Nanobody design against AF_1724

The target was the uncharacterized protein AF_1724 from Archaeoglobus fulgidus.

Target sequence: MEEKFRNCILGLAVGDALGMPVEGLSIENIRQLYGEVRDFLPSPYGDLNAGEWTDDTEQMVVLAESILETVYFDPENFAERLKRWFLETNSRRIGPSSTKAISNLMRGVHWTRAGVFSDTCGAAMRVAPIGLVYHFSLNLVERYAEISARVTHTGTAAIGGAVAVAVAIACNVLDFSDEEMLEEVLRRVEAYDNLLAEKIRYANEISDRDVEYAVEKLGNSISSLDVVPMAFYSYFAGKDFEESLIKAVNAGGDADSIAAICGAIKGAKGFAIPERWLEGLKDREFLEELATKLYELHMRIVKLT

Starting nanobody, numbered sequentially along the chain: QVQLVESGGGLVQAGGSLRLSCAASGSIFEIDAMGWYRQAPGKQRELVAAITSGGDTYYGDFVKGRFTISRGNAKNTVYLQMNSLSVEDTAVYYCTARYTEGDRYYDYWGQGTQVTVSS

Folding the sequences together gives this model.
Amino acid sequence: MEEKFRNCILGLAVGDALGMPVEGLSIENIRQLYGEVRDFLPSPYGDLNAGEWTDDTEQMVVLAESILETVYFDPENFAERLKRWFLETNSRRIGPSSTKAISNLMRGVHWTRAGVFSDTCGAAMRVAPIGLVYHFSLNLVERYAEISARVTHTGTAAIGGAVAVAVAIACNVLDFSDEEMLEEVLRRVEAYDNLLAEKIRYANEISDRDVEYAVEKLGNSISSLDVVPMAFYSYFAGKDFEESLIKAVNAGGDADSIAAICGAIKGAKGFAIPERWLEGLKDREFLEELATKLYELHMRIVKLT
Amino acid sequence: QVQLVESGGGLVQAGGSLRLSCAASGSIFEIDAMGWYRQAPGKQRELVAAITSGGDTYYGDFVKGRFTISRGNAKNTVYLQMNSLSVEDTAVYYCTARYTEGDRYYDYWGQGTQVTVSS
Repeated sequence: MEEKFRNCILGLAVGDALGMPVEGLSIENIRQLYGEVRDFLPSPYGDLNAGEWTDDTEQMVVLAESILETVYFDPENFAERLKRWFLETNSRRIGPSSTKAISNLMRGVHWTRAGVFSDTCGAAMRVAPIGLVYHFSLNLVERYAEISARVTHTGTAAIGGAVAVAVAIACNVLDFSDEEMLEEVLRRVEAYDNLLAEKIRYANEISDRDVEYAVEKLGNSISSLDVVPMAFYSYFAGKDFEESLIKAVNAGGDADSIAAICGAIKGAKGFAIPERWLEGLKDREFLEELATKLYELHMRIVKLT
Repeated sequence: QVQLVESGGGLVQAGGSLRLSCAASGSIFEIDAMGWYRQAPGKQRELVAAITSGGDTYYGDFVKGRFTISRGNAKNTVYLQMNSLSVEDTAVYYCTARYTEGDRYYDYWGQGTQVTVSS
């Protein structure tokens, strides 16, 4: 179980760092520039070195530290930590919906009203700690994922995307088969956004097709309607962690979020992360310690109940 | 177009106090936060204090209750009251302002004011 926590957190960061250099590129552009991305690259904009991650991993850390402090998810604490993070971060890659929602929080808008009507994937990309810590109750995972999304996003696909990712992670920690995990995800996501549920189902159905076909059918924009189904496609299409992440990154578009989510879900299943990626990952030891703290929190909560 | 005018730095003995001030001028629509960062020689820049337009305050861990950020009567003016200063507080202190327009955010930095604490 602790290894699954570790590989989920590290897998998210690895995916983020792998996708970071090709964010915004089409499959064709990636093919022309690199052929196929298989390893960390420096940012073409000079803002990040190879193996460095973005706001996806940073916001995941914010959420993790919030629940480490409060034990159970507290949206007021999370909102406070997002404000502090926004003030302190050096990242220039903060998503547009997160930027506006956190600005609302800073202006004194309560977290129940600060979120923006948007379907961007910022809520789904950070949600992994909820799926890990609360995996003993899928209903609690769903509720906390929904509330965590609403702090910044009120779009039905954004909320449903956060639920999908958190539930998938929880199911994988519980050793569900891929079919059992998909059934749980779809049953819950249908209540939030029916199109998202249909696209996640289709992502599984086309898992034998290549990445180019999947992007044509599912999309690769920053929308949860694209990112989350593409992350599930990549999860199903790869036989191991490495293959899934290479497919996710080479989808292009919002590649860092597609790969971060795919890496989180694949890592939660217990797939081994290639050592070469762990050796190149910035702040590996910090992320390993974070995963250990989340595991210890889970064990403490289970003892009290 | 946004200018930050800061004052109040200088030399002070350990245990003493200083008050920094900063006013933002120019074409300012909506400031999310104003505050202070500091940088000592050979160290990284670090948050000292920030106050949001909603009235929330944030302090670096090293502050330990010694400093207080507040808004002035004039809009877009902030003060930093620094008490119980020690040699470790010697640094250049930069006023900062952040605002958001649509889906973008912007940072403005003052020129910095030197604070020197003598033993």

All structures here were modeled, and every effect on binding is a prediction drawn from them.

Round 1 tried E30->Q + G54->Q + Y105->V, and predicted binding was essentially unchanged from the start. Q30 traded a salt bridge with target R107 for hydrogen bonds, while Q54 reached target R107 and G108 but lost glycine's backbone bond to M106. The smaller V105 still touched target F86 and T99, though no longer I94 or the S91 backbone. Gains and losses may have canceled, and the starting design was kept.

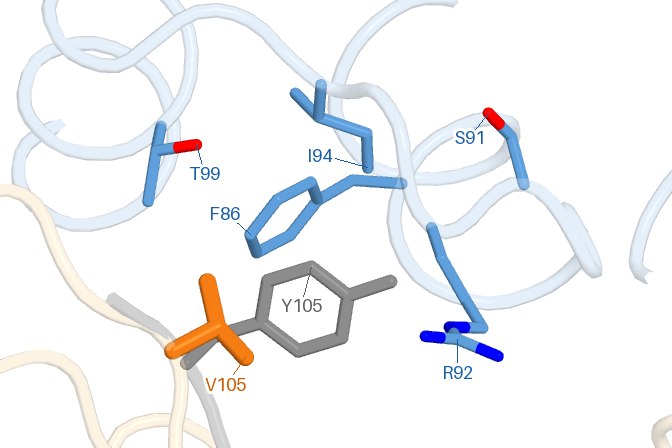
Binder Y105->V beside target F86, S91, R92, I94 and T99, with the old side chain gray, the new one orange and target residues blue. Here and below, any dashes link polar atoms that lie close in one sampled model; the discussion ignores those that don't recur across predictions.

In round 2, S53->E + T96->A + R98->K made predicted binding far stronger. E53 lay against target R107 and formed a backbone hydrogen bond with M106, residues the serine had only grazed. Binder R98 had bonded to the backbone of target F86, whereas K98 rested against F86 and L87, plausibly through its hydrocarbon stem. Position 96 had no lasting contact either way, and binder Y58 gained contact with target K83. No single replacement could be credited, and all three entered the best design so far.

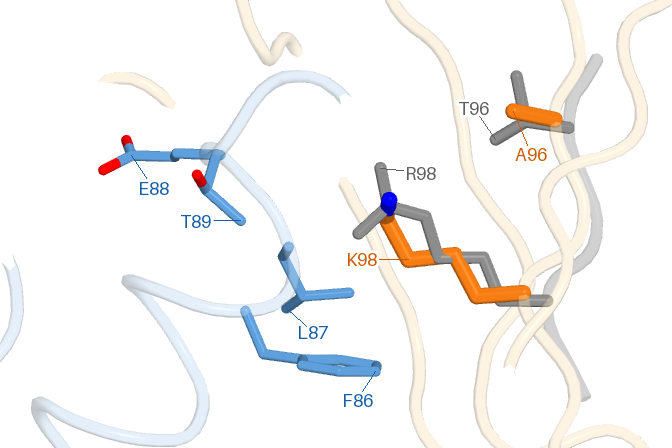
Binder R98->K + T96->A, shown with target F86, L87, E88 and T89.

Round 3 introduced E53->D + G54->T + D56->Y, and predicted affinity was far lower. Binder positions 53 and 54 lost their backbone bonds to target M106, and neighboring T52 lost its hold on that residue too. Y56 removed a like-charge pairing with target E80, but also the salt bridge to K83. A branched threonine may have distorted a turn that needed glycine's flexibility, although it was not tested alone. The set was dropped.

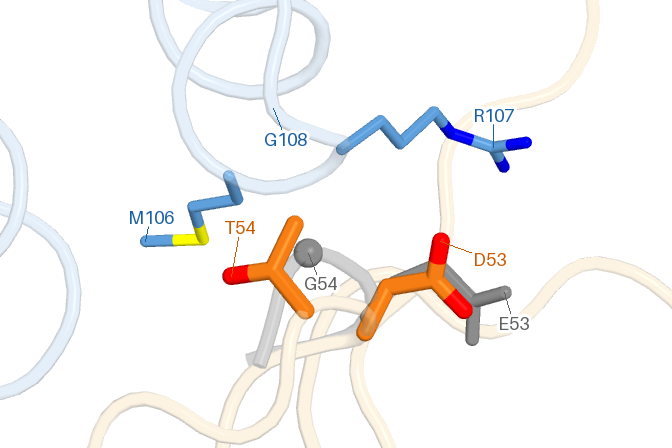
Binder G54->T + E53->D near target M106, R107 and G108.

With E53->S + D103->Y in round 4, predicted binding stayed about the same. Restoring serine gave up the backbone bond to target M106 and most contact with R107. Y103 kept the aspartate's contact with target P96 and extended to K100. Either the ring made up for the loss or neither change mattered much. The round 2 design remained the best so far.

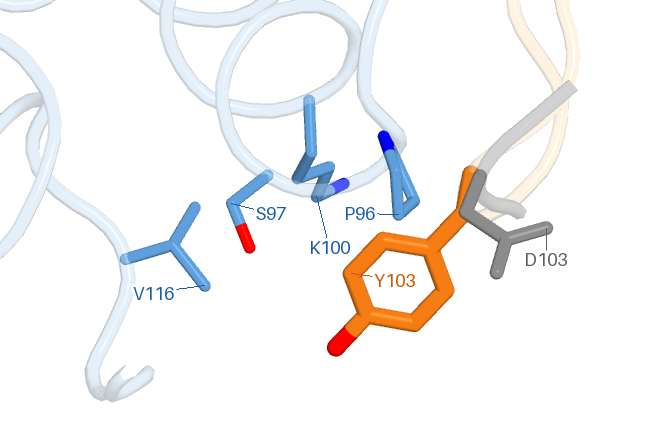
Binder D103->Y with target P96, S97, K100 and V116.

Round 5, Y58->Q + K98->Y + T100->S, was strongly disfavored by the calculation. Binder Y58 had spanned target K83, R84 and L87 while hydrogen bonding to E80 and K83, but glutamine engaged only R84 and E88. Y98 touched target L87 without F86, and S100 exchanged packing against target S103 for a hydrogen bond. Binder L47, Y59 and Y105 also lost contacts. The new polar bonds probably could not repay the lost nonpolar coverage, and none of the replacements was kept.

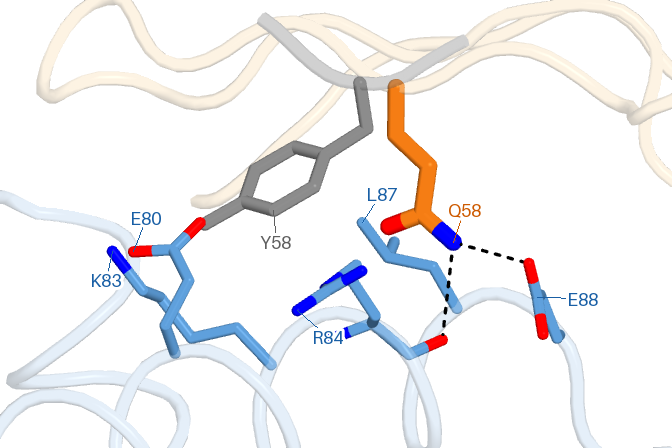
Binder Y58->Q among target E80, K83, R84, L87 and E88.

Round 6 combined E53->S + D103->Y + Y106->T, and predicted binding was slightly improved. S53 again loosened contact with target M106 and R107, while Y103 now reached target V116 as well as P96 and K100. Only Y106->T distinguished this sequence from that of round 4, yet neither residue at 106 held on to the target, so any benefit was presumably indirect. This became the best design so far.

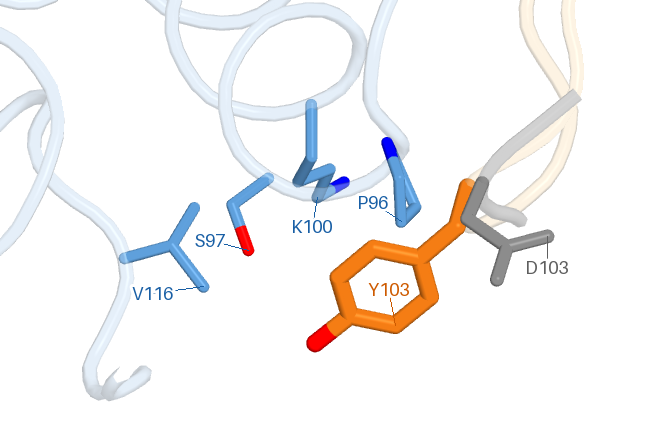
Binder D103->Y alongside target P96, S97, K100 and V116.

In round 7, I31->S + L47->F + R104->T was computed to be about neutral. F47 added target L87 to the leucine's contact with E88. Binder position 31 stayed off the target, and 104 still only brushed target T99. Losses at binder K98, Y103 and Y105 may have offset the larger ring's reach. Nothing was carried forward.

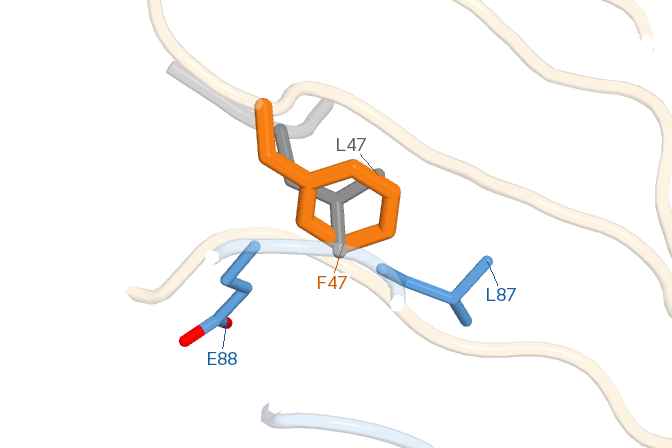
Binder L47->F next to target L87 and E88.

Round 8 tested D107->E alone, and predicted affinity hardly moved. The longer acid formed a salt bridge with target R92, where aspartate had found no stable partner. Meanwhile binder K98 lost target F86, and binder Y105 lost target S91 and I94, perhaps balancing the gain. D107 was retained.

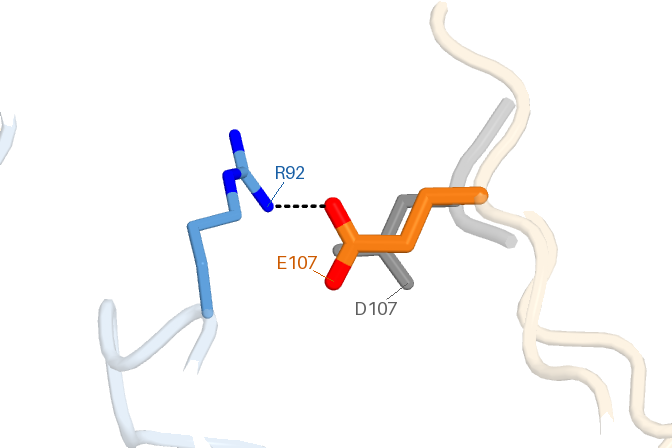
Binder D107->E and target R92.

Round 9 paired G72->D + D107->E and left predicted binding about level. Neither position made a persistent target contact before or after. The salt bridge to target R92 did not recur, which suggested that it had been marginal. The round 6 design stayed in place.

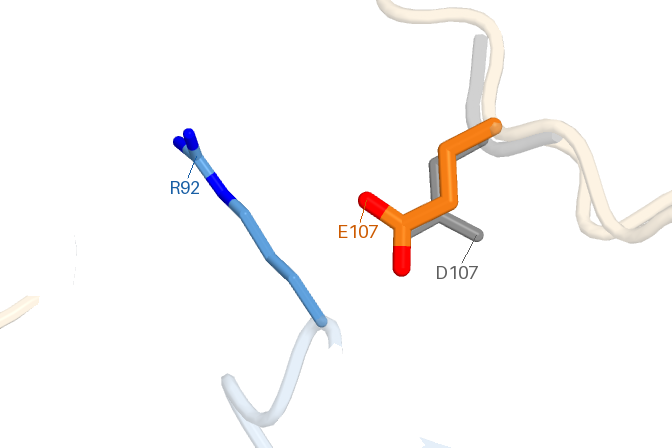
Binder D107->E, drawn with target R92.

For I28->T + Y103->W in round 10, the calculation showed no clear preference. Tryptophan covered target P96, K100 and V116 as tyrosine had, and added S97, while binder position 28 remained out of contact. This patch appeared to accept either aromatic ring, with no evident reward for extra size. The pair was set aside.

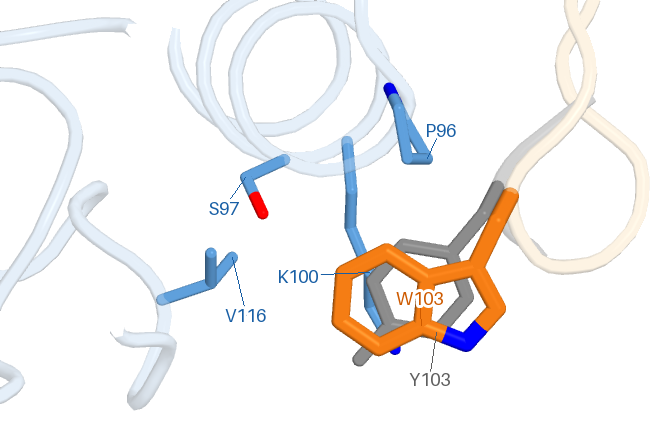
Binder Y103->W by target P96, S97, K100 and V116.

Round 11 made V5->Q + L47->F + S86->K + R104->T, with predicted binding effectively unchanged. Binder positions 5 and 86 did not engage the target, and T104 only skimmed target T99. As in round 7, F47 picked up target L87 while binder Y103 lost target V116 and binder Y105 lost its bond to target S91, a seemingly even trade. These replacements were not adopted.

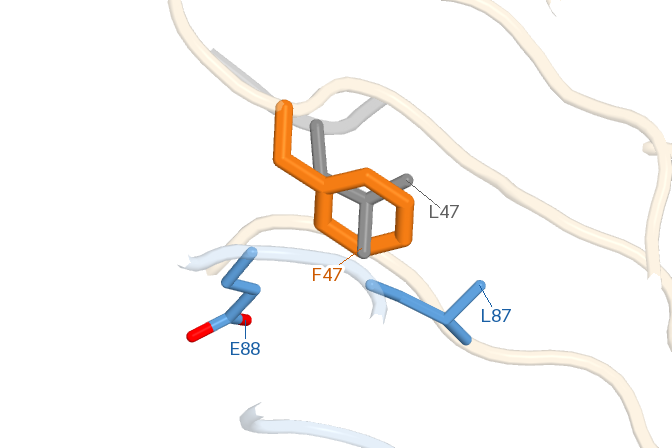
Binder L47->F with target L87 and E88.

After F29->S + E30->D + V87->P in round 12, predicted affinity was slightly higher. Binder positions 29 and 87 had no regular contacts in either form, and D30 lost the hydrogen bond that the E30 backbone had made to target R107. Elsewhere, binder Y105 gained bonds to the backbone of target R92 and R93, and K98 switched from lying against target F86 to bonding with its backbone. Contacts at the replaced positions did not explain the gain. All three were carried into the best design so far.

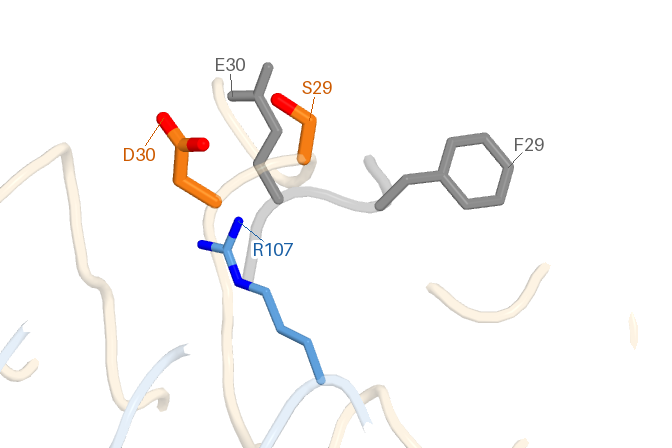
Binder E30->D + F29->S, shown with target R107.

Round 13 tried T52->F, which was computed to be unfavorable. Threonine had both touched target M106 and hydrogen bonded to its backbone. Phenylalanine spread across target K83, L87 and M106 but lacked a hydroxyl for that bond, and binder Y58 lost its hydrogen bonds to target E80 and K83. The ring likely crowded a site suited to a small polar residue, and T52 was kept.

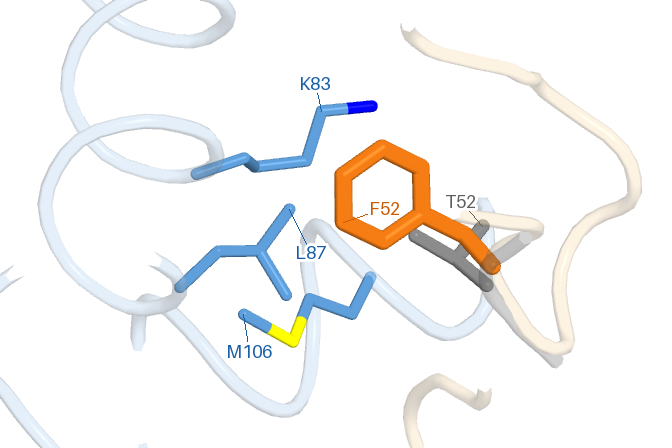
Binder T52->F beside target K83, L87 and M106.

In round 14, D32->T made little difference to predicted binding. Aspartate had offered a hydrogen bond to target S103 and a salt bridge to R107. Threonine gave these up but sat against target S103, M106 and R107, and a new bond from binder T100 to S103 may have helped compensate. D32 stayed.

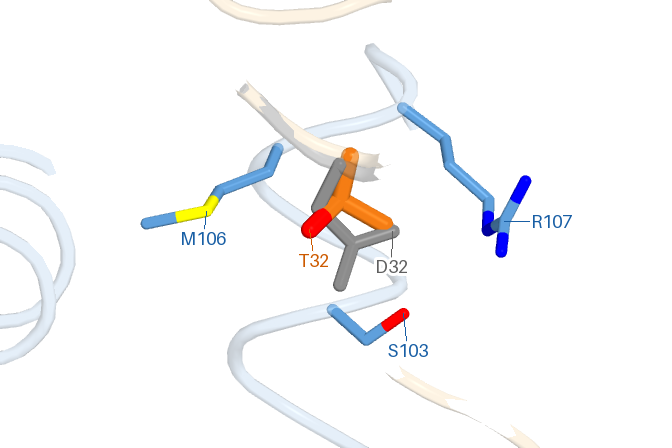
Binder D32->T near target S103, M106 and R107.

The best design overall came from round 12, with predicted binding far stronger than at the start and a confidently modeled interface. It carried F29->S + E30->D + V87->P + T96->A + R98->K + D103->Y + Y106->T, position 53 having returned to serine.

Final nanobody: QVQLVESGGGLVQAGGSLRLSCAASGSISDIDAMGWYRQAPGKQRELVAAITSGGDTYYGDFVKGRFTISRGNAKNTVYLQMNSLSPEDTAVYYCAAKYTEGYRYTDYWGQGTQVTVSS

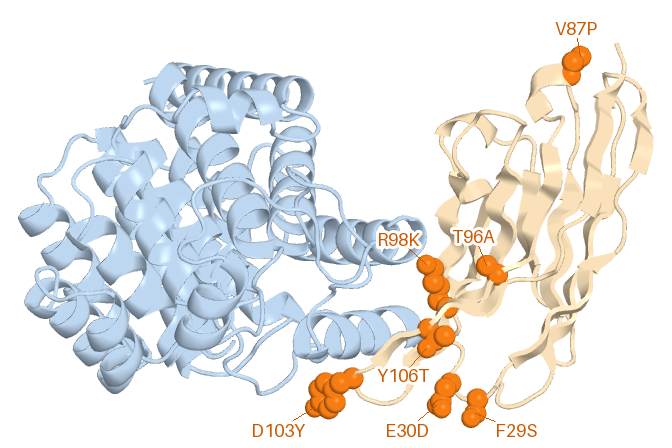
The whole final complex, with the target pale blue, the binder pale orange and side chains that differ from the start as orange spheres.

Taken together, the predictions favored a binder that covered the nonpolar parts of the target's helices, around F86, L87, P96 and M106, while hydrogen bonding to exposed backbone. In CDR2 this meant a small hydroxyl-bearing T52 and a flexible G54 at target M106, an acidic D56 facing target K83, and an aromatic Y58 across target K83, R84 and L87. Framework Y37 and L47 adjoined target L87 and E88. In CDR3 the favored design placed the long, slender K98 at target F86 and L87, T100 at target S103, an aromatic residue at 103 over target P96 and K100, and Y105 along the target loop from S91 to I94. Most of these preferences were inferred from grouped replacements, so they remained tentative.

The calculation accepted aspartate or threonine at binder position 32, and showed no net gain from designs with larger side chains at 47 or 107. It argued against a bulky ring at 52, against remodeling 53, 54 and 56 at the cost of the backbone bonds to target M106, and against the combined loss of Y58, K98 and T100. Added contacts generally brought no predicted benefit when established ones were lost in exchange.